**Scientist:** The target is a DUF3828 domain-containing protein from Gammaproteobacteria: METLEEELRTTALEFGARIVAREFEAAHALLSPQLASEISPGDLEHEFDEMIVHFDTEDAAPVPDALQKVDEDDFGVWVYMPIEGDGELEAINLALKKEDGQYRITDIEWGKVWKGA

The starting binder is a nanobody: EVQLVESGGGLVQPGGSLRLSCAASGFTFENSYMSWVRQAPGKGLEWIGRIGRSGYTYYNPSLKSLVTISRDNSKNTLYLQMNSLRAEDTATYYCAYSRGSFFSPPNGGRKLDYWGQGTTVTVSS

In silico complex, binder last:
């Protein structure tokens, strides 16, 4: 149980780290085959830039301690990953599903911040 | 409260052009990701494309040569320009608002949070 949660968390954080480091080819390699066939590394770059358009800094970073499951559907487990920069807050929400023994990102929602209600 | 109102639908001849409008209220339009979706009679929903906060667009590959999405933030209005219309483009066209941006086509209400009532386009001679 905890091992599956840890692998999921590790995959989500690796994706976030690659995105904020602007390593879009490496981030793309974490996508499921289906999603990878639909979007390119360049699309990841454009979505990230659109999401952080109001940040004034290059210092965007995930907030690892705030990762949390927010839903589950046919795309898998949805994980909220806040991204902060220059006093501003955004988020990458990732659907993850285990495929062939490894978690893969099956869908991405950019720019939806979940409030801790 | 979020409101989305489509207009501009109607009867158009094959080969014609049409521009649909979507008037938006109840949210900060300039920070939104906006989409167009259509549903032909007896068929499922077909995502057309979306436009982001800075005007960057992403289209369903099968439709991208036929459509152009634009926005006017000063008027809180989303547009869909359609050209070279064919009978198979007959459908109800919806604008939709989501708080976030998705690449995958919408499935259910999770991806697109709010929908307009739709405007009907009929392509017929």
């Amino acid at each position: 149980m905890e091992t599956l949660e840890e692998e999921l968390r590790t995959t989500a954080l690796e994706f976030g780290a690659r995105i904020v480091a602007r390593e879009f080819e490496a981030a793309h390699a974490l996508l499921s085959p289906q999603l990878a066939s639909e979007i390119s590394p360049g699309d990841l770059e454009h979505e990230f830039d659109e999401m952080i358009v109001h940040f004034d800094t290059e210092d965007a970073a995930p907030v690892p301690d705030a990762l949390q499951k927010v839903d589950e559907d046919d795309f898998g487990v949805w994980v909220y990953m806040p991204i902060e920069g220059d006093g501003e807050l955004e988020a990458i929400n990732l659907a993850l599903k285990k495929e062939d023994g490894q978690y893969r990102i099956t869908d991405i929602e950019w720019g939806k911040v979940w409030k801790g209600a | 409260e979020v409101q989305l109102v489509e207009s501009g639908g109607g009867l158009v001849q094959p080969g014609g052009s049409l521009r649909l409008s979507c008037a938006a209220s109840g949210f900060t339009f300039e920070n939104s990701y906006m989409s167009w979706v259509r549903q032909a009679p007896g068929k499922g929903l077909e995502w057309i494309g979306r436009i982001g906060r800075s005007g960057y667009t992403y289209y369903n590959p099968s439709l991208k040569s036929l459509v152009t999405i634009s926005r006017d933030n000063s008027k809180n209005t989303l547009y869909l320009q359609m050209n070279s219309l064919r009978a198979e483009d007959t459908a109800t066209y919806y604008c939709a608002y989501s708080r976030g941006s998705f690449f995958s086509p919408p499935n259910g209400g999770r991806k697109l949070d709010y929908w307009g009532q739709g405007t009907t386009v009929t392509v017929s001679s």

Where do they meet?

**Colleague:** At an acidic surface that includes the target's helical E38, D43, E47 and E50, and strands bearing E90, D107 and E109 alongside W78 and W110. The binder engages it through CDR2 and CDR3. Numbering runs sequentially along each chain, without an antibody scheme. All structures and binding outcomes here are computational estimates, and none has been measured.

**Scientist:** What does F102R/P106S do?

**Colleague:** Predicted binding is stronger, and this becomes the working design. In CDR3, R102 keeps the phenylalanine's contacts with target W78 and E109 and adds a salt bridge to D107. Binder S106 hydrogen-bonds to target E38, whereas proline had no steady partner. Arginine's long, positively charged side chain plausibly suits this aromatic and acidic patch, though either change could contribute.

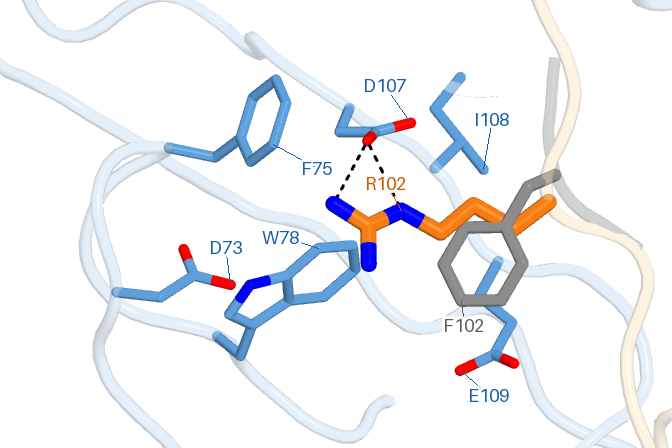
F102R near target W78, D107 and E109, with the old side chain gray, the new one orange and target residues blue. These views use one predicted model apiece and draw its polar contacts as dashes; the text goes by what most predictions agree on, which may be fewer bonds.

**Scientist:** And Y56Q/R99F/S101R on that background?

**Colleague:** Predicted binding is far weaker, with no reliable placement of the binder. In the working design, Y56 lies against target H46 and E50, while S101 hydrogen-bonds to target E47 and W110. Arginine may be too large there, outweighing any relief from removing binder R99's charge near target K112.

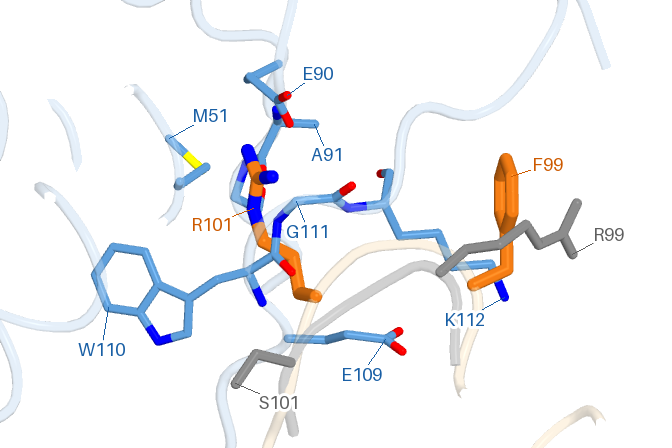
S101R and R99F overlaid on the earlier pose, near target E90, W110 and K112.

**Scientist:** What about N31R/G55E/Y56E?

**Colleague:** It is predicted to bind much more weakly, and its pose is uncertain. Binder N31 has no steady contact to lose, but the CDR2 changes put two glutamates near target E50, where repulsion seems likely.

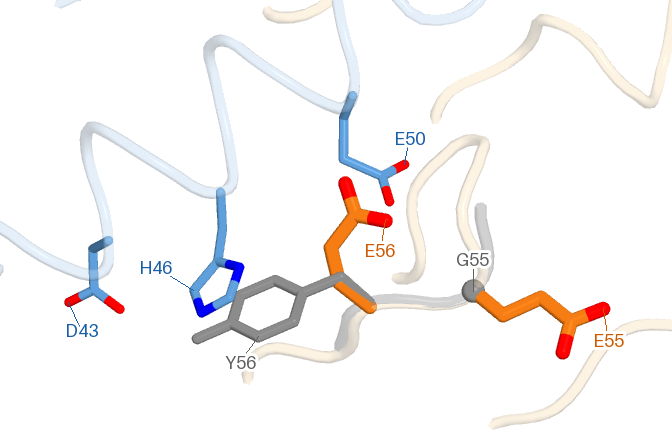
Y56E and G55E overlaid on the earlier pose, beside target D43, H46 and E50.

**Scientist:** How does G52E/G100S/R102F fare?

**Colleague:** Predicted binding falls sharply, leaving no trustworthy pose. The binder's glycines sit beside target E50 and the E109–K112 stretch, perhaps with little room for side chains, and phenylalanine cannot form the salt bridge to target D107.

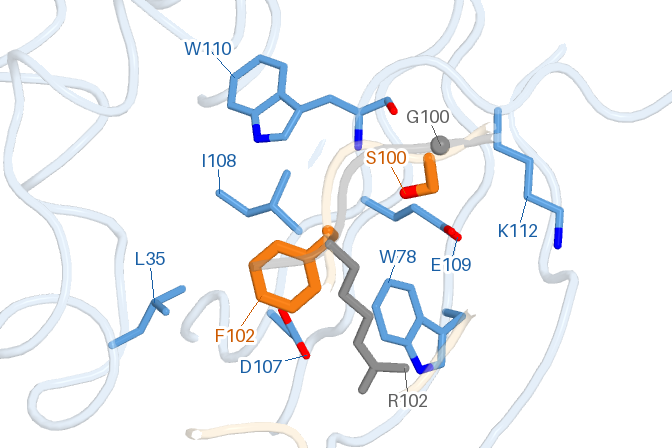
R102F and G100S overlaid on the earlier pose, near target W78, D107 and W110.

**Scientist:** And R102F/F103W/R110L?

**Colleague:** Expected binding is far weaker, and the geometry is unresolved. CDR3 gives up two positive charges facing an acidic surface and enlarges F103, which rests against target I39 and E47. Either could hurt.

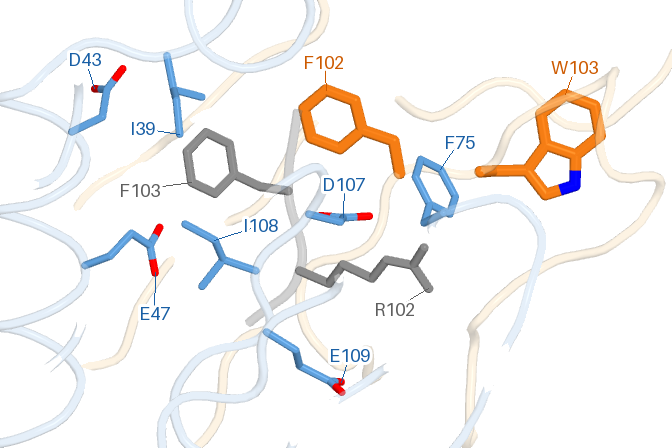
R102F and F103W overlaid on the earlier pose, near target I39, E47 and D107.

**Scientist:** What happens with R50H/S101K/R102Y?

**Colleague:** Predicted binding weakens greatly, with no dependable pose. The variant replaces the arginines that pair with target E47 and D107, and a lysine in place of the binder's small S101 apparently cannot compensate.

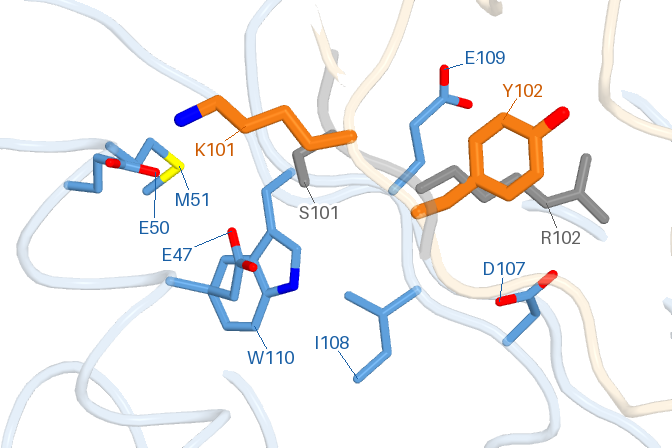
R102Y and S101K beside target E47, D107 and W110.

**Scientist:** How about R53Y/R102K?

**Colleague:** Much weaker binding is predicted, again without a settled pose. Binder R53 touches target E50, M51 and V53 and forms a salt bridge with E90, which tyrosine cannot do. Lysine keeps the charge at binder position 102, but its own effect cannot be separated.

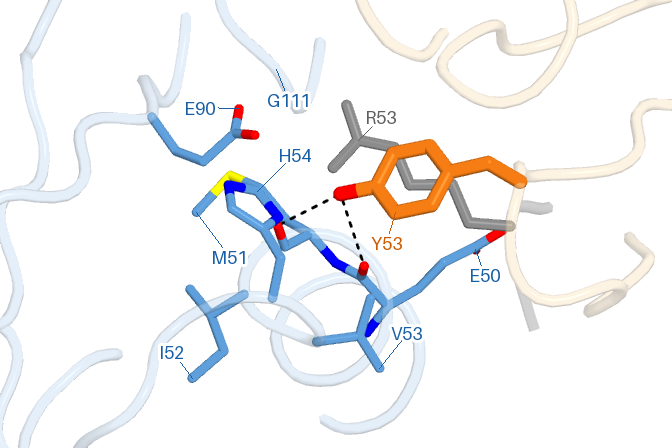
R53Y among target E50, M51, V53 and E90.

**Scientist:** And G52R/Y97R/F103W?

**Colleague:** This is also far weaker in predicted binding, with an unclear placement, so extra positive charge is not enough. Bulk at binder positions 52 and 103 may crowd the target helix bearing E47 and E50. Binder Y97 has no steady target contact, so its replacement might act indirectly.

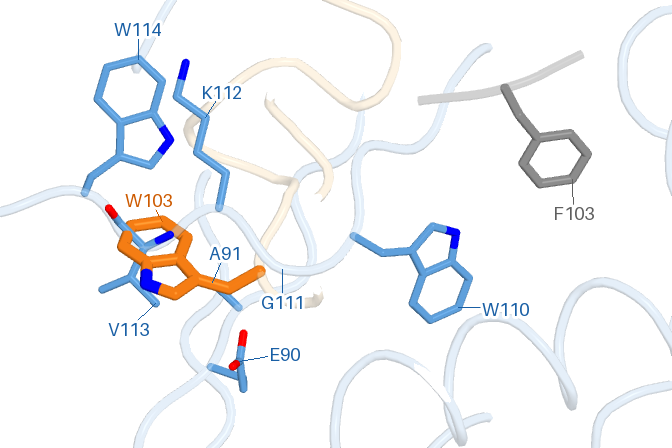
F103W overlaid on the earlier pose, with target E90, W110 and W114.

**Scientist:** What comes of R99I/S104R/N107L?

**Colleague:** Predicted binding strengthens, making this the working design. Binder I99 rests against target K112, replacing a like-charge encounter. Binder R104 trades a hydrogen bond to target E38 for salt bridges with E38 and D107, and also reaches L35 and T106. Meanwhile, binder position 107 loses its hydrogen bond to target D107, and binder R110 leaves target F75. Reduced repulsion may help, but no change is isolated.

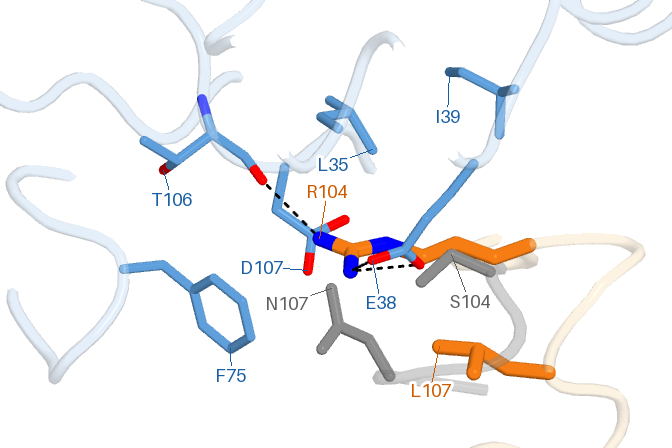
S104R and N107L near target L35, E38, T106 and D107.

**Scientist:** From there, what about R102F/R104S/L107G?

**Colleague:** Predicted binding is weaker, so the working design stays. Both binder arginines lose their salt bridges: F102 only grazes target I108, and S104 only grazes target E38. Binder position 107 makes little contact either way. New contacts from binder F103 to target E38 and I39 apparently fall short of compensating.

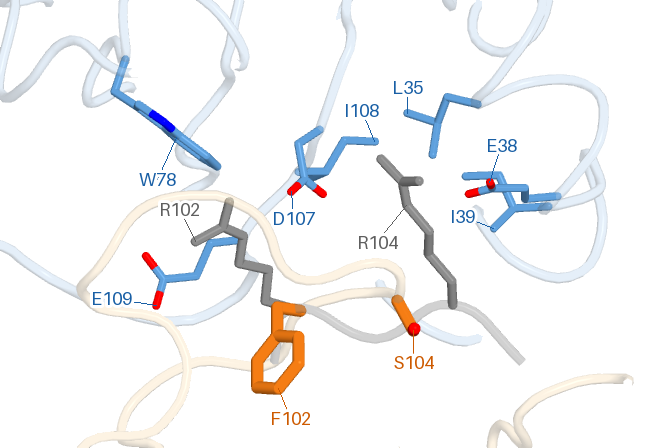
R102F and R104S near target E38, W78, D107 and I108.

**Scientist:** And R104S/S106G/G109L?

**Colleague:** Stronger binding is predicted, and this is now the working design. The changed residues do not explain it: R104's salt bridges disappear, and neither G106 nor L109 holds a target contact. The loop may settle differently, since binder K111 gains a salt bridge to target E109 and binder S101 nestles against target W110. Binder R104 is evidently dispensable in this combination.

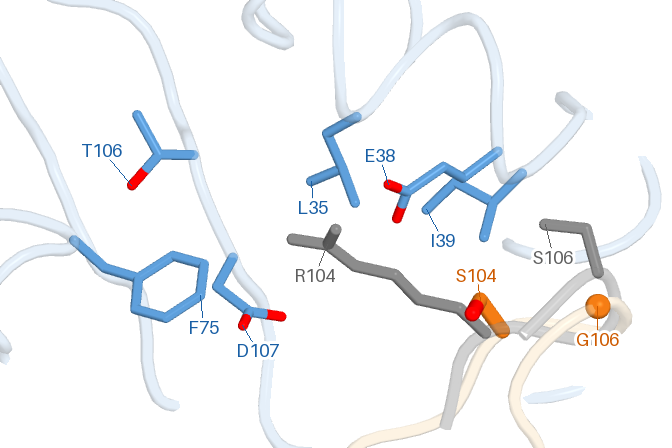
R104S and S106G near target E38, I39 and D107.

**Scientist:** What does R102F/R110M do to that design?

**Colleague:** It makes predicted binding far weaker. Binder F102 still lies against target W78 and the D107–E109 strand, but both salt bridges to D107 vanish, and binder M110 finds no steady partner. Binder K111 also loses target E109. Close packing seems a poor substitute for charge pairing here.

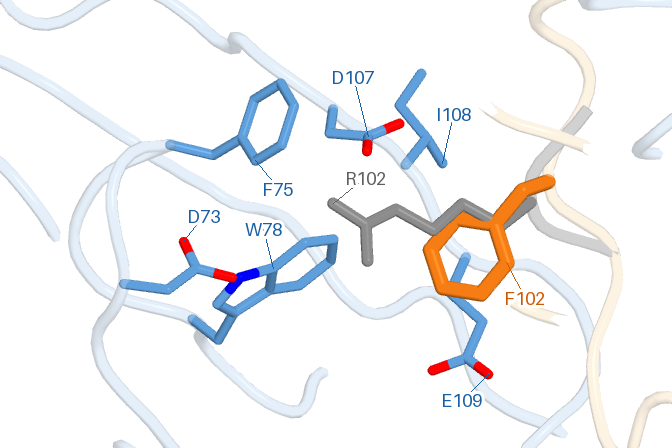
R102F beside target W78, D107, I108 and E109.

**Scientist:** And S101V/R102F/R110V?

**Colleague:** Predicted binding drops steeply. The same salt bridges disappear. Binder V101 keeps the backbone hydrogen bond with target W110 but, lacking a hydroxyl, loses the bond to target E47.

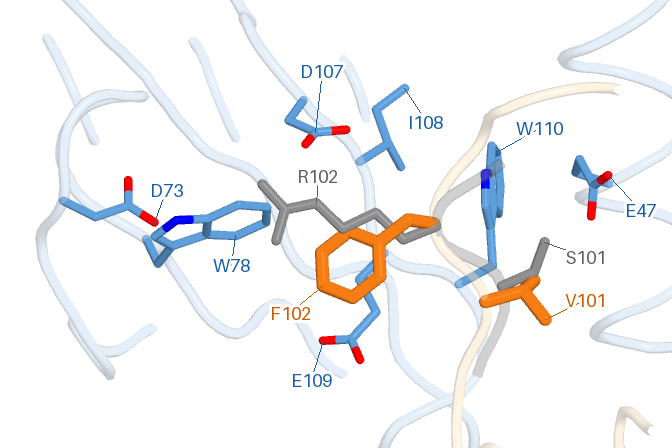
R102F and S101V near target E47, W78, D107 and W110.

**Scientist:** How does N31D/S101Y/S104N compare?

**Colleague:** Its predicted binding is much weaker. In CDR1, D31 loses the hydrogen bond that N31 makes to target H54 in the working design. Binder Y101 keeps its backbone bond to target W110 but merely leans on E47, while binder position 104 stays marginal. The lost hydrogen bonds, including binder Y58's to target D43, may account for it.

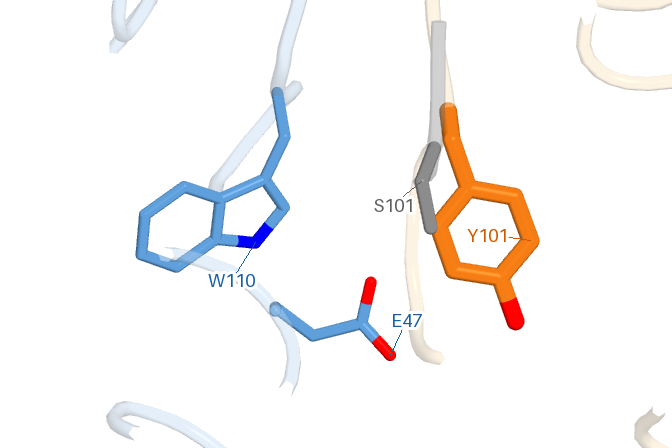
S101Y beside target E47 and W110.

**Scientist:** What about Y58F/P105L/K111H?

**Colleague:** Far weaker binding is expected, with no credible pose. The binder loses the hydroxyl and the proline that meet target D43, plus the lysine paired with target E109. Any of these could matter.

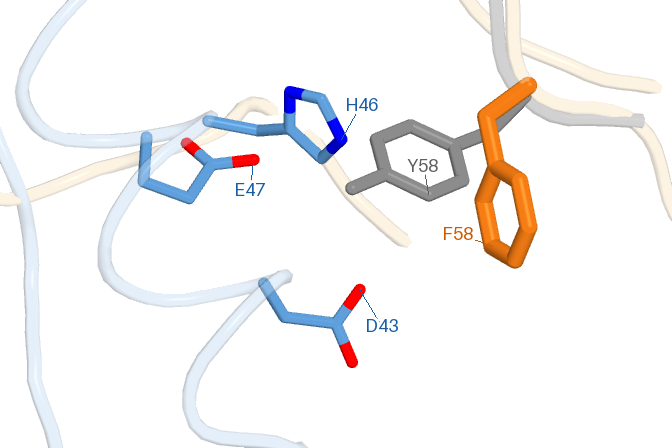
Y58F overlaid on the earlier pose, near target D43, H46 and E47.

**Scientist:** And Y33S/G52T/S101I?

**Colleague:** Predicted binding is greatly weakened, and the binder cannot be placed reliably. Its Y33 and G52 only brush the target around E50, but may help shape the fit. Isoleucine also removes the hydroxyl that bonds to target E47.

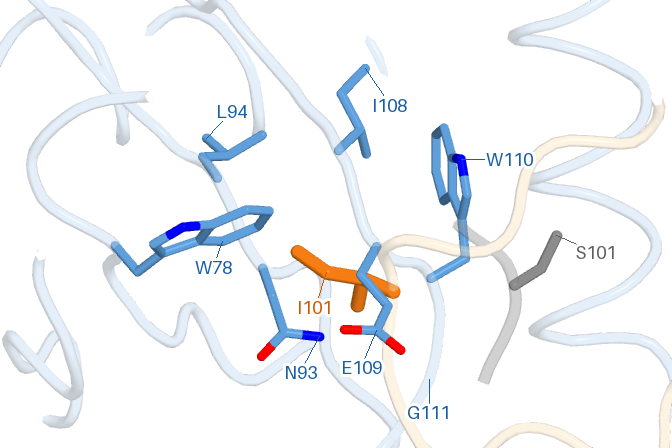
S101I overlaid on the earlier pose, near target I108, E109 and W110.

**Scientist:** Which design comes out best overall?

**Colleague:** The one carrying R99I/F102R/P106G/N107L/G109L relative to the start. Its predicted binding is far stronger than the starting binder's, with moderate confidence in the modelled interface.

Its sequence is: EVQLVESGGGLVQPGGSLRLSCAASGFTFENSYMSWVRQAPGKGLEWIGRIGRSGYTYYNPSLKSLVTISRDNSKNTLYLQMNSLRAEDTATYYCAYSIGSRFSPGLGLRKLDYWGQGTTVTVSS

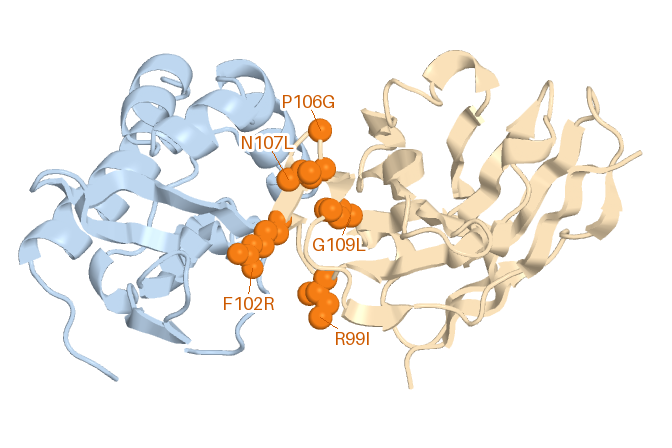
The final complex, with the target pale blue, the binder pale orange and side chains that differ from the start as orange spheres.

**Scientist:** So what does this target want from a binder?

**Colleague:** The predictions favor positive side chains placed against particular acids: binder R50 with target E47, R53 with target E90, R102 and R110 with target D107, and K111 with target E109. They also favor a small hydroxyl side chain at binder position 101, bonding to target E47 while its backbone pairs with target W110. Binder N31, S54 and Y58 add hydrogen bonds to target H54, E50 and D43, respectively. Binder Y56, I99, F103 and P105 supply ring or aliphatic surfaces against target H46, V113, E47 and D43, in that order.

The predictions disfavor replacing binder R102, enlarging G52, S101 or F103, and adding acids near target E50. Because every variant combines changes, these preferences for individual positions remain inferences.